Fitting a nanobody to a DsrE/DsrF-like family protein

How can a binder cover greasy side chains without stranding the polar groups between them? This site on a DsrE/DsrF-like family protein mixes leucines and aromatic rings with an aspartate, arginines and glycine-rich backbone. Burying the nonpolar parts is generally favorable, but polar groups cut off from water need new partners.

The target sequence: MPGPPSPKQICLLLTVDRRSERFASFLQALEERRKQGDLVYLYCLDEGIREIDSFIPQAGPQLRLFGCAYAAMRRSLPRNPEVLYGGLGLLADLISGTDELLAF

The starting binder, a 120-residue nanobody: QLQLQESGPGLVKPSETLSLTCTVSGGSISSRGVLWGWIRQPPGKGLEWIGHIHRSGDTDYNPSLENRVTISVDTSKNQFSLKLSSVTAADTAVYYCAREDIVGPGDDHRGQGTLVTVSS

Computed backbone of the complex, before any changes:
């Protein structure tokens, strides 16, 4: 029997905060991929940057956190050491380097 | 094959600026999907992340050092650099430059390291 499949590398792009109906869909996707053992790269931008702190307790090898530096600056949000901040170039590298992109 | 080589003075006086260069060979500083970083290890202590720079020019620094750190890239020389200002004896360490993959299993590459001593 072949061994279990290798985990997928998934880029989750979050553009909305918890007020949006799409946020519930995002949470469902995040939990499903984590239960599957996938490696999740979460990039928050626009209003999604407001939610990034809530995921810090879950950060680790299977959930890596990224944030749009401009979005954080525009909203006067503090930078968190568990989050890697950058711009569209960093996002482009995440998209091209992962197996799937799910945007919310 | 990819190689990273640190260079710079091994002795720096207190209050001056520590300046190191990392020369990248066997690969391009402009490669996608990587971060170019600096880490250090004071004698008898663990590794401390200093910061990194992305090909886009975006930087991220250790908050405990960010007021004193500048990381920059020179694409024409395939190099990136570290400047750490206002050094004290606490900055004595082995300094390593490194390539960190943003995605993937962590095919990180690290130079051999260079000892920098801060002393009168």
């Amino acid at each position: 029997m072949p061994g279990p499949p290798s985990p997928k590398q998934i880029c989750l792009l979050l553009t909305v905060d918890r007020r949006s109906e799409r946020f519930a869909s995002f949470l469902q996707a995040l939990e499903e991929r984590r239960k599957q053992g996938d490696l999740v790269y979460l990039y928050c931008l626009d209003e999604g940057i407001r939610e990034i702190d809530s995921f810090i307790p879950q950060a680790g090898p299977q959930l890596r956190l990224f944030g749009c530096a401009y979005a954080a600056m525009r909203r006067s949000l503090p930078r968190n050491p568990e989050v890697l901040y950058g711009g569209l170039g960093l996002l482009a590298d995440l998209i091209s380097g992962t197996d799937e992109l799910l945007a919310f | 094959q990819l190689q990273l080589q640190e260079s710079g003075p091994g002795l720096v006086k207190p209050s001056e600026t520590l300046s190191l260069t990392c020369t990248v060979s066997g690969g391009s500083i402009s490669s996608r999907g990587v971060l170019w970083g600096w880490i250090r290890q004071p004698p008898g202590k663990g590794l401390e992340w200093i910061g990194h720079i992305h090909r886009s020019g975006d930087t991220d620094y250790n908050p405990s050092l960010e007021n004193r750190v500048t990381i920059s890239v020179d694409t024409s020389k395939n190099q990136f650099s570290l400047k750490l200002s206002s050094v004290t004896a606490a900055d004595t360490a082995v300094y390593y430059c490194a390539r960190e993959d943003i995605v993937g299993p962590g095919d990180d590459h690290r130079g051999q390291g260079t000892l920098v001593t801060v002393s009168s």

Every structure and every effect on binding here is a computational prediction, not a measurement. Residues are numbered sequentially along each chain, without an antibody scheme. Replaced residues always belong to the binder, and the residues they touch belong to the target. Each variant is built on and compared with the incumbent, the best design so far.

The first variant has tyrosine in place of Gly33 in CDR1 and glutamate in place of Gly104 in CDR3. The Gly33 backbone hydrogen-bonds to target Asp93, and that of Gly104 to Gln9 and Tyr41. If both are introduced, the predicted verdict is essentially no change, so the starting design stays. Tyr33 keeps its backbone bond and adds contacts with target Ser96 and Gly97, while Glu104 loses the glycine's bonds. Gain and loss may cancel.

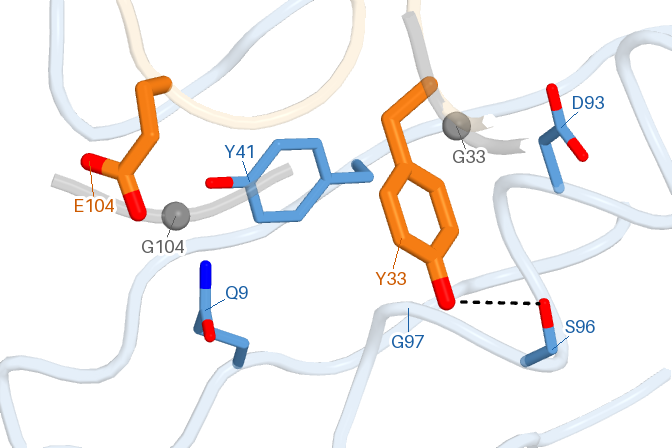
Tyrosine in place of Gly33 and glutamate in place of Gly104, old side chains gray and new orange, with target Gln9, Tyr41, Asp93, Ser96 and Gly97 in blue. Here and below, any dashes link polar atoms that lie close in one sampled model; the text goes by what most predictions agree on, which may be fewer bonds.

In CDR2 come phenylalanine in place of His54 and tyrosine in place of Arg55. His54 lies against target Gly89 and Leu90 and hydrogen-bonds to Asp93, with which Arg55 forms a salt bridge. Predicted binding strength seems lower than the incumbent's. Tyr55 hydrogen-bonds to Asp93, but Phe54 only touches Leu84 and Leu90, and binder Gly33 loses its bond. The aspartate is probably left short of partners.

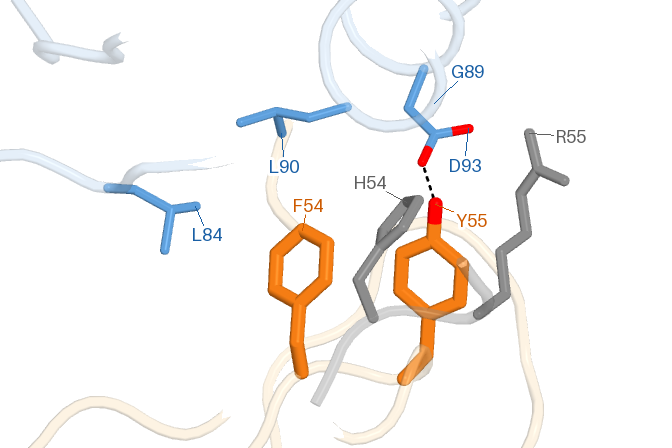
Phenylalanine in place of His54 and tyrosine in place of Arg55, with target Leu84, Gly89, Leu90 and Asp93.

CDR3 receives arginine in place of Glu100, which has no stable contact, and threonine in place of Ile102, which touches target Phe66, Leu90 and Leu94. The result is a predicted tighter binder and becomes the incumbent. Arg100 rests against target Leu84, Thr102 retains Leu90, and binder His52 gains a hydrogen bond to the Tyr85 backbone. Arginine's long stem may supply useful packing, though neither replacement is tested alone.

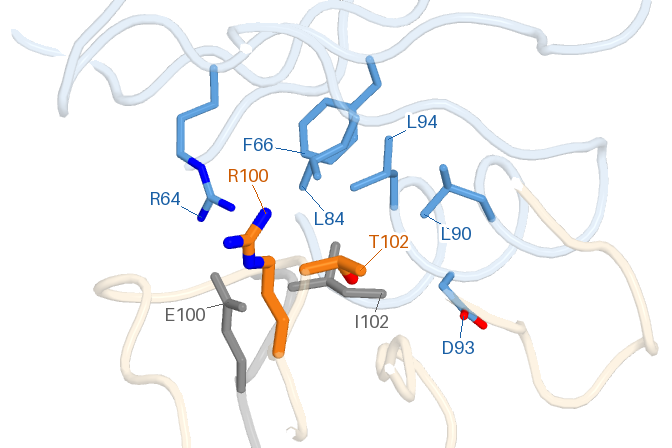
Arginine in place of Glu100 and threonine in place of Ile102, with target Phe66, Leu84, Leu90 and Leu94.

Next come phenylalanine in place of His52, which bonds to the target's Tyr85 backbone, and lysine in place of His54, which bonds to Asp93 and the Gly89 backbone. Relative to the incumbent, modelled binding deteriorates sharply. Lys54 forms a salt bridge with Asp93, but Phe52 finds no lasting partner and binder Gly33 loses its bond. A new charge pair apparently cannot repay the lost hydrogen bonds.

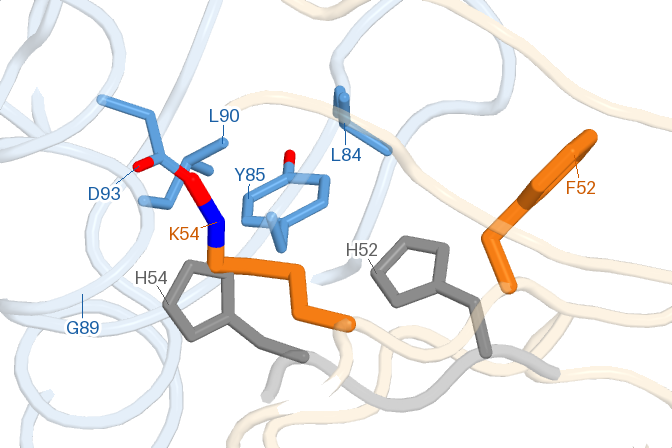
Phenylalanine in place of His52 and lysine in place of His54, with target Tyr85, Gly89 and Asp93.

Consider tyrosine in place of Arg55, now only grazing target Asp93, and leucine in place of Val103, which sits against Tyr41, Leu94, Gly97 and Thr98. With these introduced, the computed verdict is improvement, and both are carried forward. Tyr55 has no stable contact, Leu103 keeps all but Thr98, and binder Arg32 now engages target Asp93 and Ser96. The benefit may be indirect, since neither replaced position gains contacts.

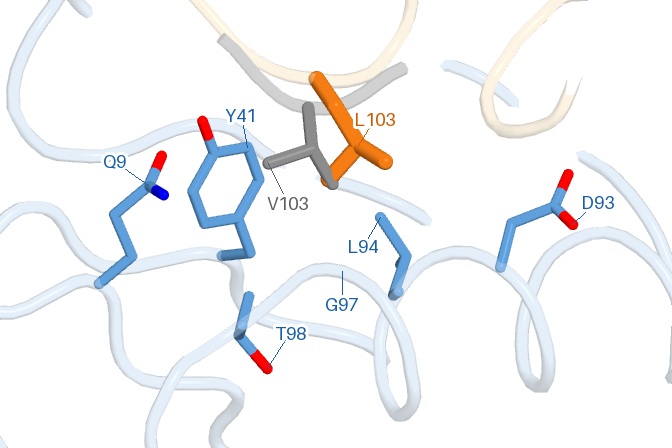
Leucine in place of Val103, with target Tyr41, Leu94, Gly97 and Thr98.

Another variant has tyrosine in place of His54, which touches target Gly89 and Leu90 and bonds to Asp93, and threonine in place of Ser56, which brushes Gly89. Predicted binding seems far weaker than the incumbent's. Both new residues keep those contacts, but binder Arg32 loses contacts with target Ser96, and Gly33 its bond to Asp93. The larger ring may displace CDR1.

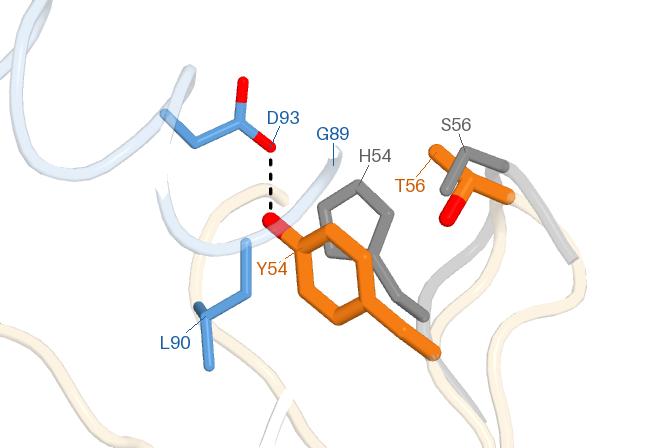
Tyrosine in place of His54 and threonine in place of Ser56, with target Gly89, Leu90 and Asp93.

Now take glutamate in place of Asp58, which rests on target Gly87, and isoleucine in place of Leu103, which touches Tyr41, Leu94 and Gly97. The resulting binder is expected to be about as tight as the incumbent, which stays. Glu58 hydrogen-bonds to the target backbone from Gly87 to Gly89, and Ile103 keeps the leucine's partners. Both preserve chemical character, which probably explains the tolerance.

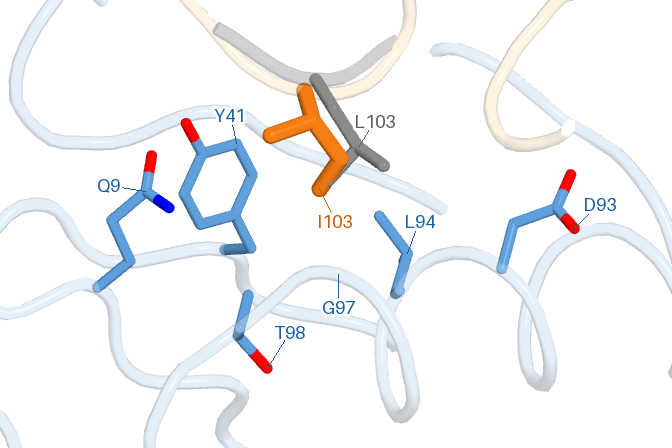
Isoleucine in place of Leu103, with target Tyr41, Leu94 and Gly97.

Glutamine in place of Arg32 is paired with leucine in place of Gly104. Arg32 lies along target Asp93, Ser96 and Gly97 and hydrogen-bonds to Ser96, while the Gly104 backbone bonds to Tyr41 and Arg64. Against the incumbent, computed binding deteriorates. Gln32 still bonds to the Ser96 side chain but misses its backbone, and Leu104 holds no steady contact. Shorter reach and a less flexible CDR3 could each contribute.

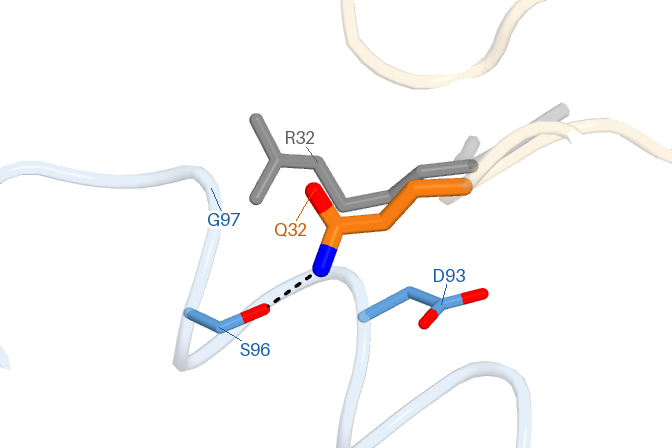
Glutamine in place of Arg32, with target Asp93, Ser96 and Gly97.

The same arginine changes again, with threonine in place of Arg32 alongside glutamine in place of Arg100, which leans on target Leu84. If these are introduced, the predicted verdict is impairment. The binder shifts, with Thr32 touching only Gly97 and Gln100 scarcely reaching Leu84. The long arginines may help hold the incumbent's orientation.

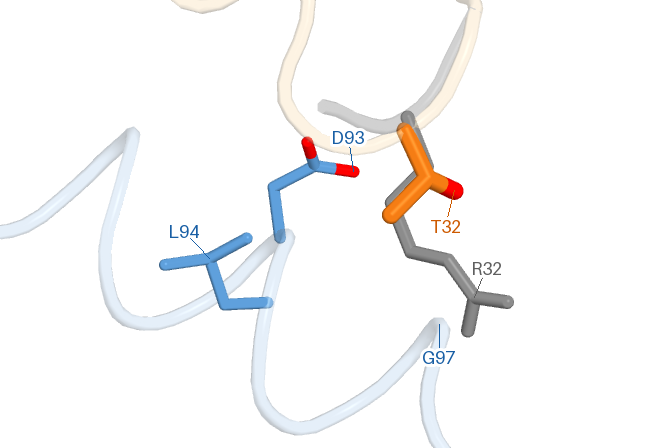
Threonine in place of Arg32, with the old binder overlaid on the new pose and target Asp93, Leu94 and Gly97.

Tyrosine in place of Gly33 returns, now with tryptophan in place of Asp60 in CDR2. Gly33 bonds to target Asp93, and Asp60 touches Tyr85 and forms a salt bridge with Arg79. Modelled binding strength seems far lower than the incumbent's. No reliable arrangement of the complex emerges, so contacts cannot explain this. Tyr33 is tolerated in the first variant, which casts suspicion on tryptophan, although the background differs.

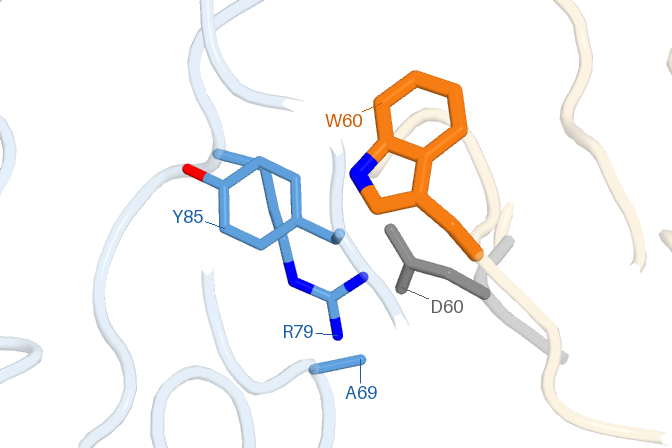
Tryptophan in place of Asp60, with target Ala69, Arg79 and Tyr85.

Under evaluation next are glutamine in place of Ser56, which skims target Gly89, and threonine in place of Asp58, which touches Gly87. The result is a predicted looser binder than the incumbent. Gln56 remains marginal, Thr58 lies against Gly86 and Gly87, and binder framework residue Pro63 leaves target Arg79. These small changes offer no clear explanation.

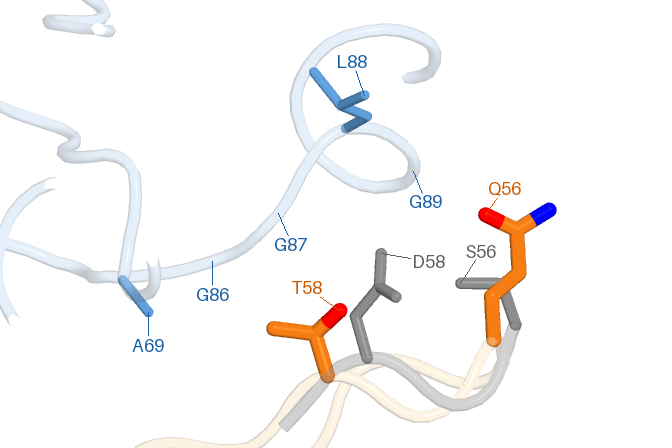
Glutamine in place of Ser56 and threonine in place of Asp58, with target Gly86, Gly87 and Gly89.

Then come tyrosine in place of Val34 in CDR1, which has no stable contact, and proline in place of Thr59 in CDR2, which grazes target Ala69. Relative to the incumbent, predicted binding improves, and both are kept. Tyr34 only brushes Asp93 and Pro59 has no lasting partner, but the backbone of binder Thr102 gains a bond to target Arg64. Direct contacts explain little; the replacements may instead steady the loops.

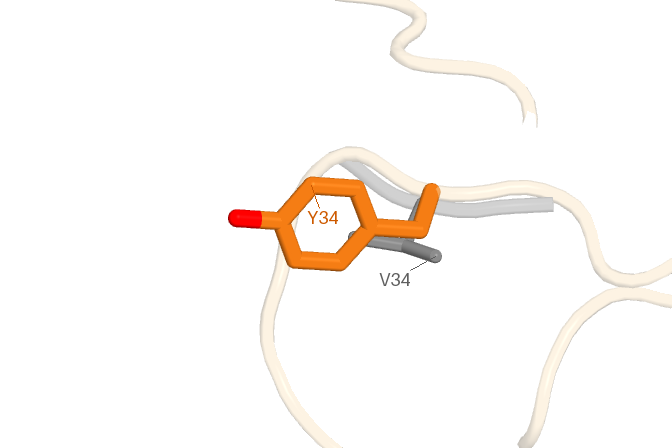
Tyrosine in place of Val34, with no target residue near enough to draw.

Valine in place of Tyr34 reverses the replacement beside target Asp93, and comes with phenylalanine in place of Asp60, which touches Ala69 and Tyr85 and pairs with Arg79. With both introduced, the computed verdict is impairment. Val34 has no stable contact, and Phe60 keeps the aspartate's neighbors without the salt bridge. That loss is a plausible cause, but so is the reversal.

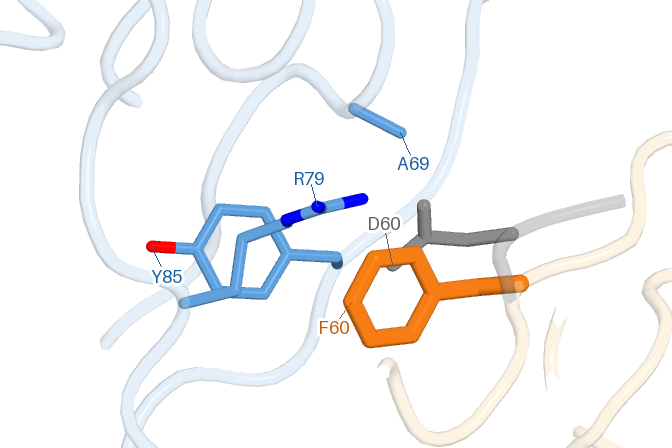
Phenylalanine in place of Asp60, with target Ala69, Arg79 and Tyr85.

Back in CDR3, aspartate in place of Arg100 accompanies isoleucine in place of Thr102. Arg100 touches target Leu84, while Thr102 touches Phe66 and Leu90 and bonds through its backbone to Arg64. Expected binding strength seems far below the incumbent's. Ile102 adds Leu94 but loses the Arg64 bond, and Asp100 disengages. A short acid is probably a poor neighbor for target Leu84.

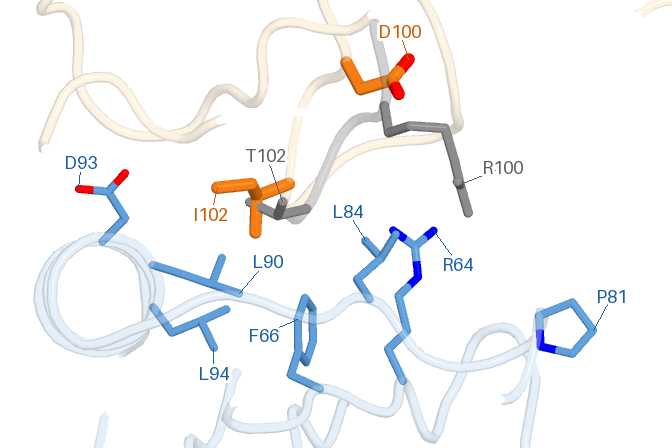
Aspartate in place of Arg100 and isoleucine in place of Thr102, with target Arg64, Phe66, Leu84, Leu90 and Leu94.

Tyrosine in place of Arg32 and aspartate in place of Gly104 alter residues that hydrogen-bond to the target, the former at Ser96 and the latter at Tyr41 and Arg64. The resulting binder is predicted to be much looser than the incumbent. Tyr32 lies against Asp93 and Ser96 without bonding, and Asp104 hardly reaches Arg64. Losing hydrogen bonds in both loops likely accounts for this.

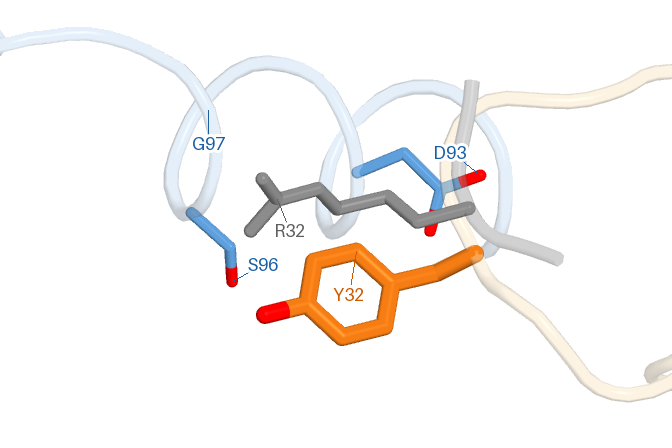
Tyrosine in place of Arg32, with target Asp93, Ser96 and Gly97.

Next are isoleucine in place of Gly33, the backbone partner of target Asp93, and asparagine in place of Thr102, which contacts Arg64, Phe66 and Leu90. Against the incumbent, modelled binding deteriorates severely. The binder cannot be placed with confidence, so any reason is conjecture: branched isoleucine may strain CDR1, or the amide may suit its greasy surroundings poorly.

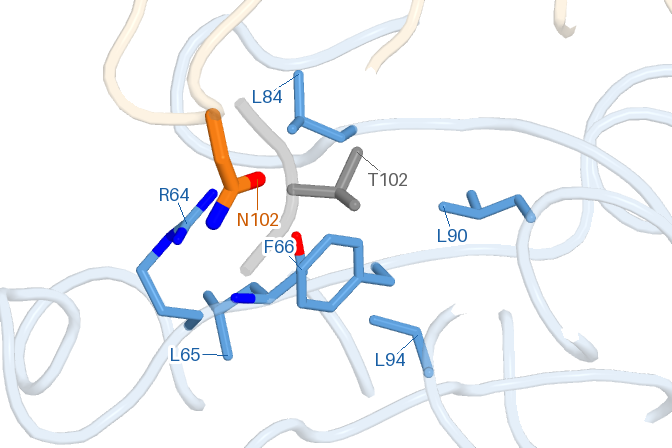
Asparagine in place of Thr102, overlaid on the earlier design's pose, with target Arg64, Phe66 and Leu90.

One variant puts asparagine in place of both Arg32, which engages target Asp93 and Ser96, and His54, which bonds to Gly89 and Asp93. If these are introduced, the predicted verdict is severe impairment. The binder shifts, Asn32 makes only glancing contact, and Asn54 keeps Asp93 but loses Gly89. Binder Gly33 and His52 lose their bonds too, suggesting an interdependent network.

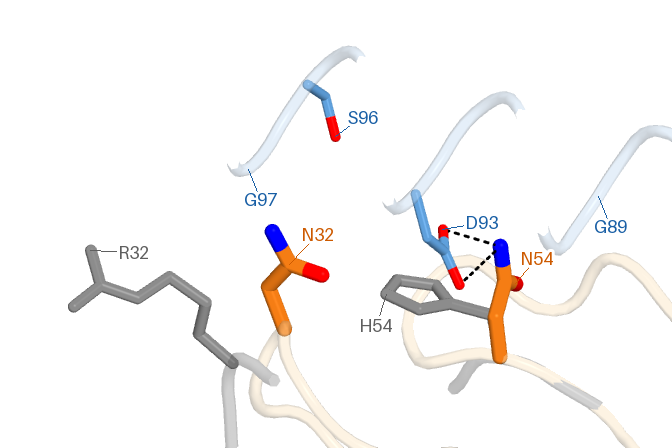
Asparagine in place of Arg32 and His54, with the old binder overlaid on the new pose and target Gly89, Asp93 and Ser96.

Valine in place of Leu103 joins leucine in place of Gly104. Leu103 covers target Tyr41, Leu94 and Gly97, and Gly104 bonds to Tyr41 and Arg64. Computed binding seems far weaker than the incumbent's. Val103 trades that packing for a backbone bond to Arg64, which Leu104 merely grazes. Valine packs well in the starting design, so losing glycine is the likelier cause.

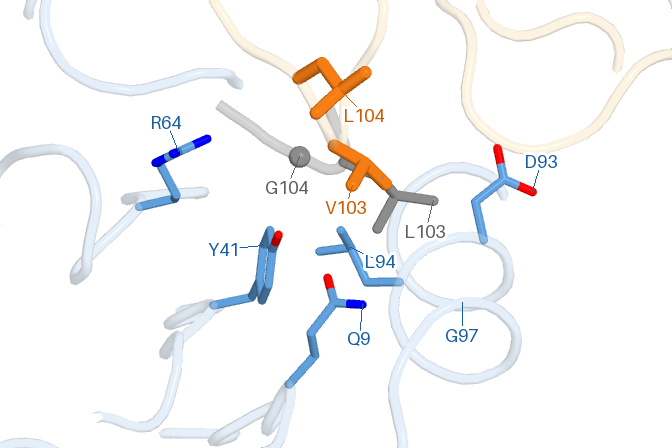
Valine in place of Leu103 and leucine in place of Gly104, with target Tyr41, Arg64, Leu94 and Gly97.

Phenylalanine in place of Asp60, the charge partner of target Arg79, is combined with isoleucine in place of Thr102, which contacts Arg64, Phe66 and Leu90. The result is a predicted looser binder than the incumbent. Phe60 rests against Ala69, Arg79 and Tyr85, and Ile102 adds Asp93 and Leu94. The extra packing seems not to repay the lost salt bridge and threonine's backbone bond.

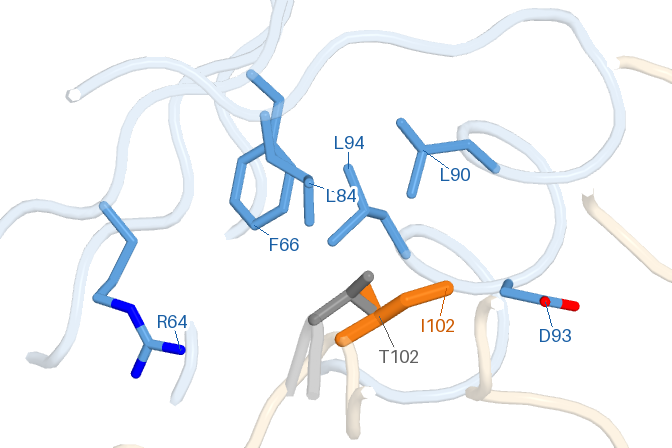
Isoleucine in place of Thr102, with target Arg64, Phe66, Leu90, Asp93 and Leu94.

The best design overall carries Tyr34, Tyr55, Pro59, Arg100, Thr102 and Leu103. It is predicted to bind far better than the starting nanobody, through a confidently modelled interface.

Its sequence: QLQLQESGPGLVKPSETLSLTCTVSGGSISSRGYLWGWIRQPPGKGLEWIGHIHYSGDPDYNPSLENRVTISVDTSKNQFSLKLSSVTAADTAVYYCARRDTLGPGDDHRGQGTLVTVSS

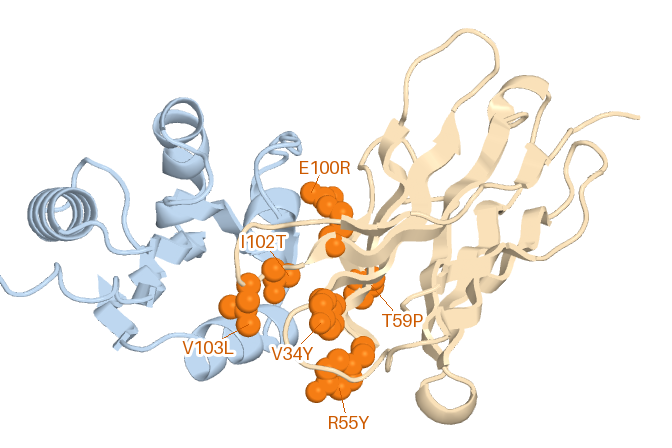
The whole final complex, target pale blue and binder pale orange, with side chains that differ from the start as orange spheres.

Because replacements come in pairs, each position's preference is an inference. The predictions favor a polar network around target Asp93 and Ser96, built from binder Arg32, the Gly33 backbone and His54. They also favor His52 and an acid at binder position 58 facing the target's backbone, and Asp60 opposite target Arg79. In CDR3 they favor long Arg100 against target Leu84, small Thr102 beside Phe66 and Leu90, leucine or isoleucine at 103 over Tyr41 and Leu94, and Gly104 for backbone bonds to Tyr41 and Arg64. Binder Tyr34, Tyr55 and Pro59 may help indirectly.

The predictions argue against shortening the binder's contacting arginines, replacing its interface histidines, giving position 104 a side chain, or exchanging Asp60 for an aromatic ring. On this target they favor nonpolar packing that leaves the surrounding hydrogen bonds intact.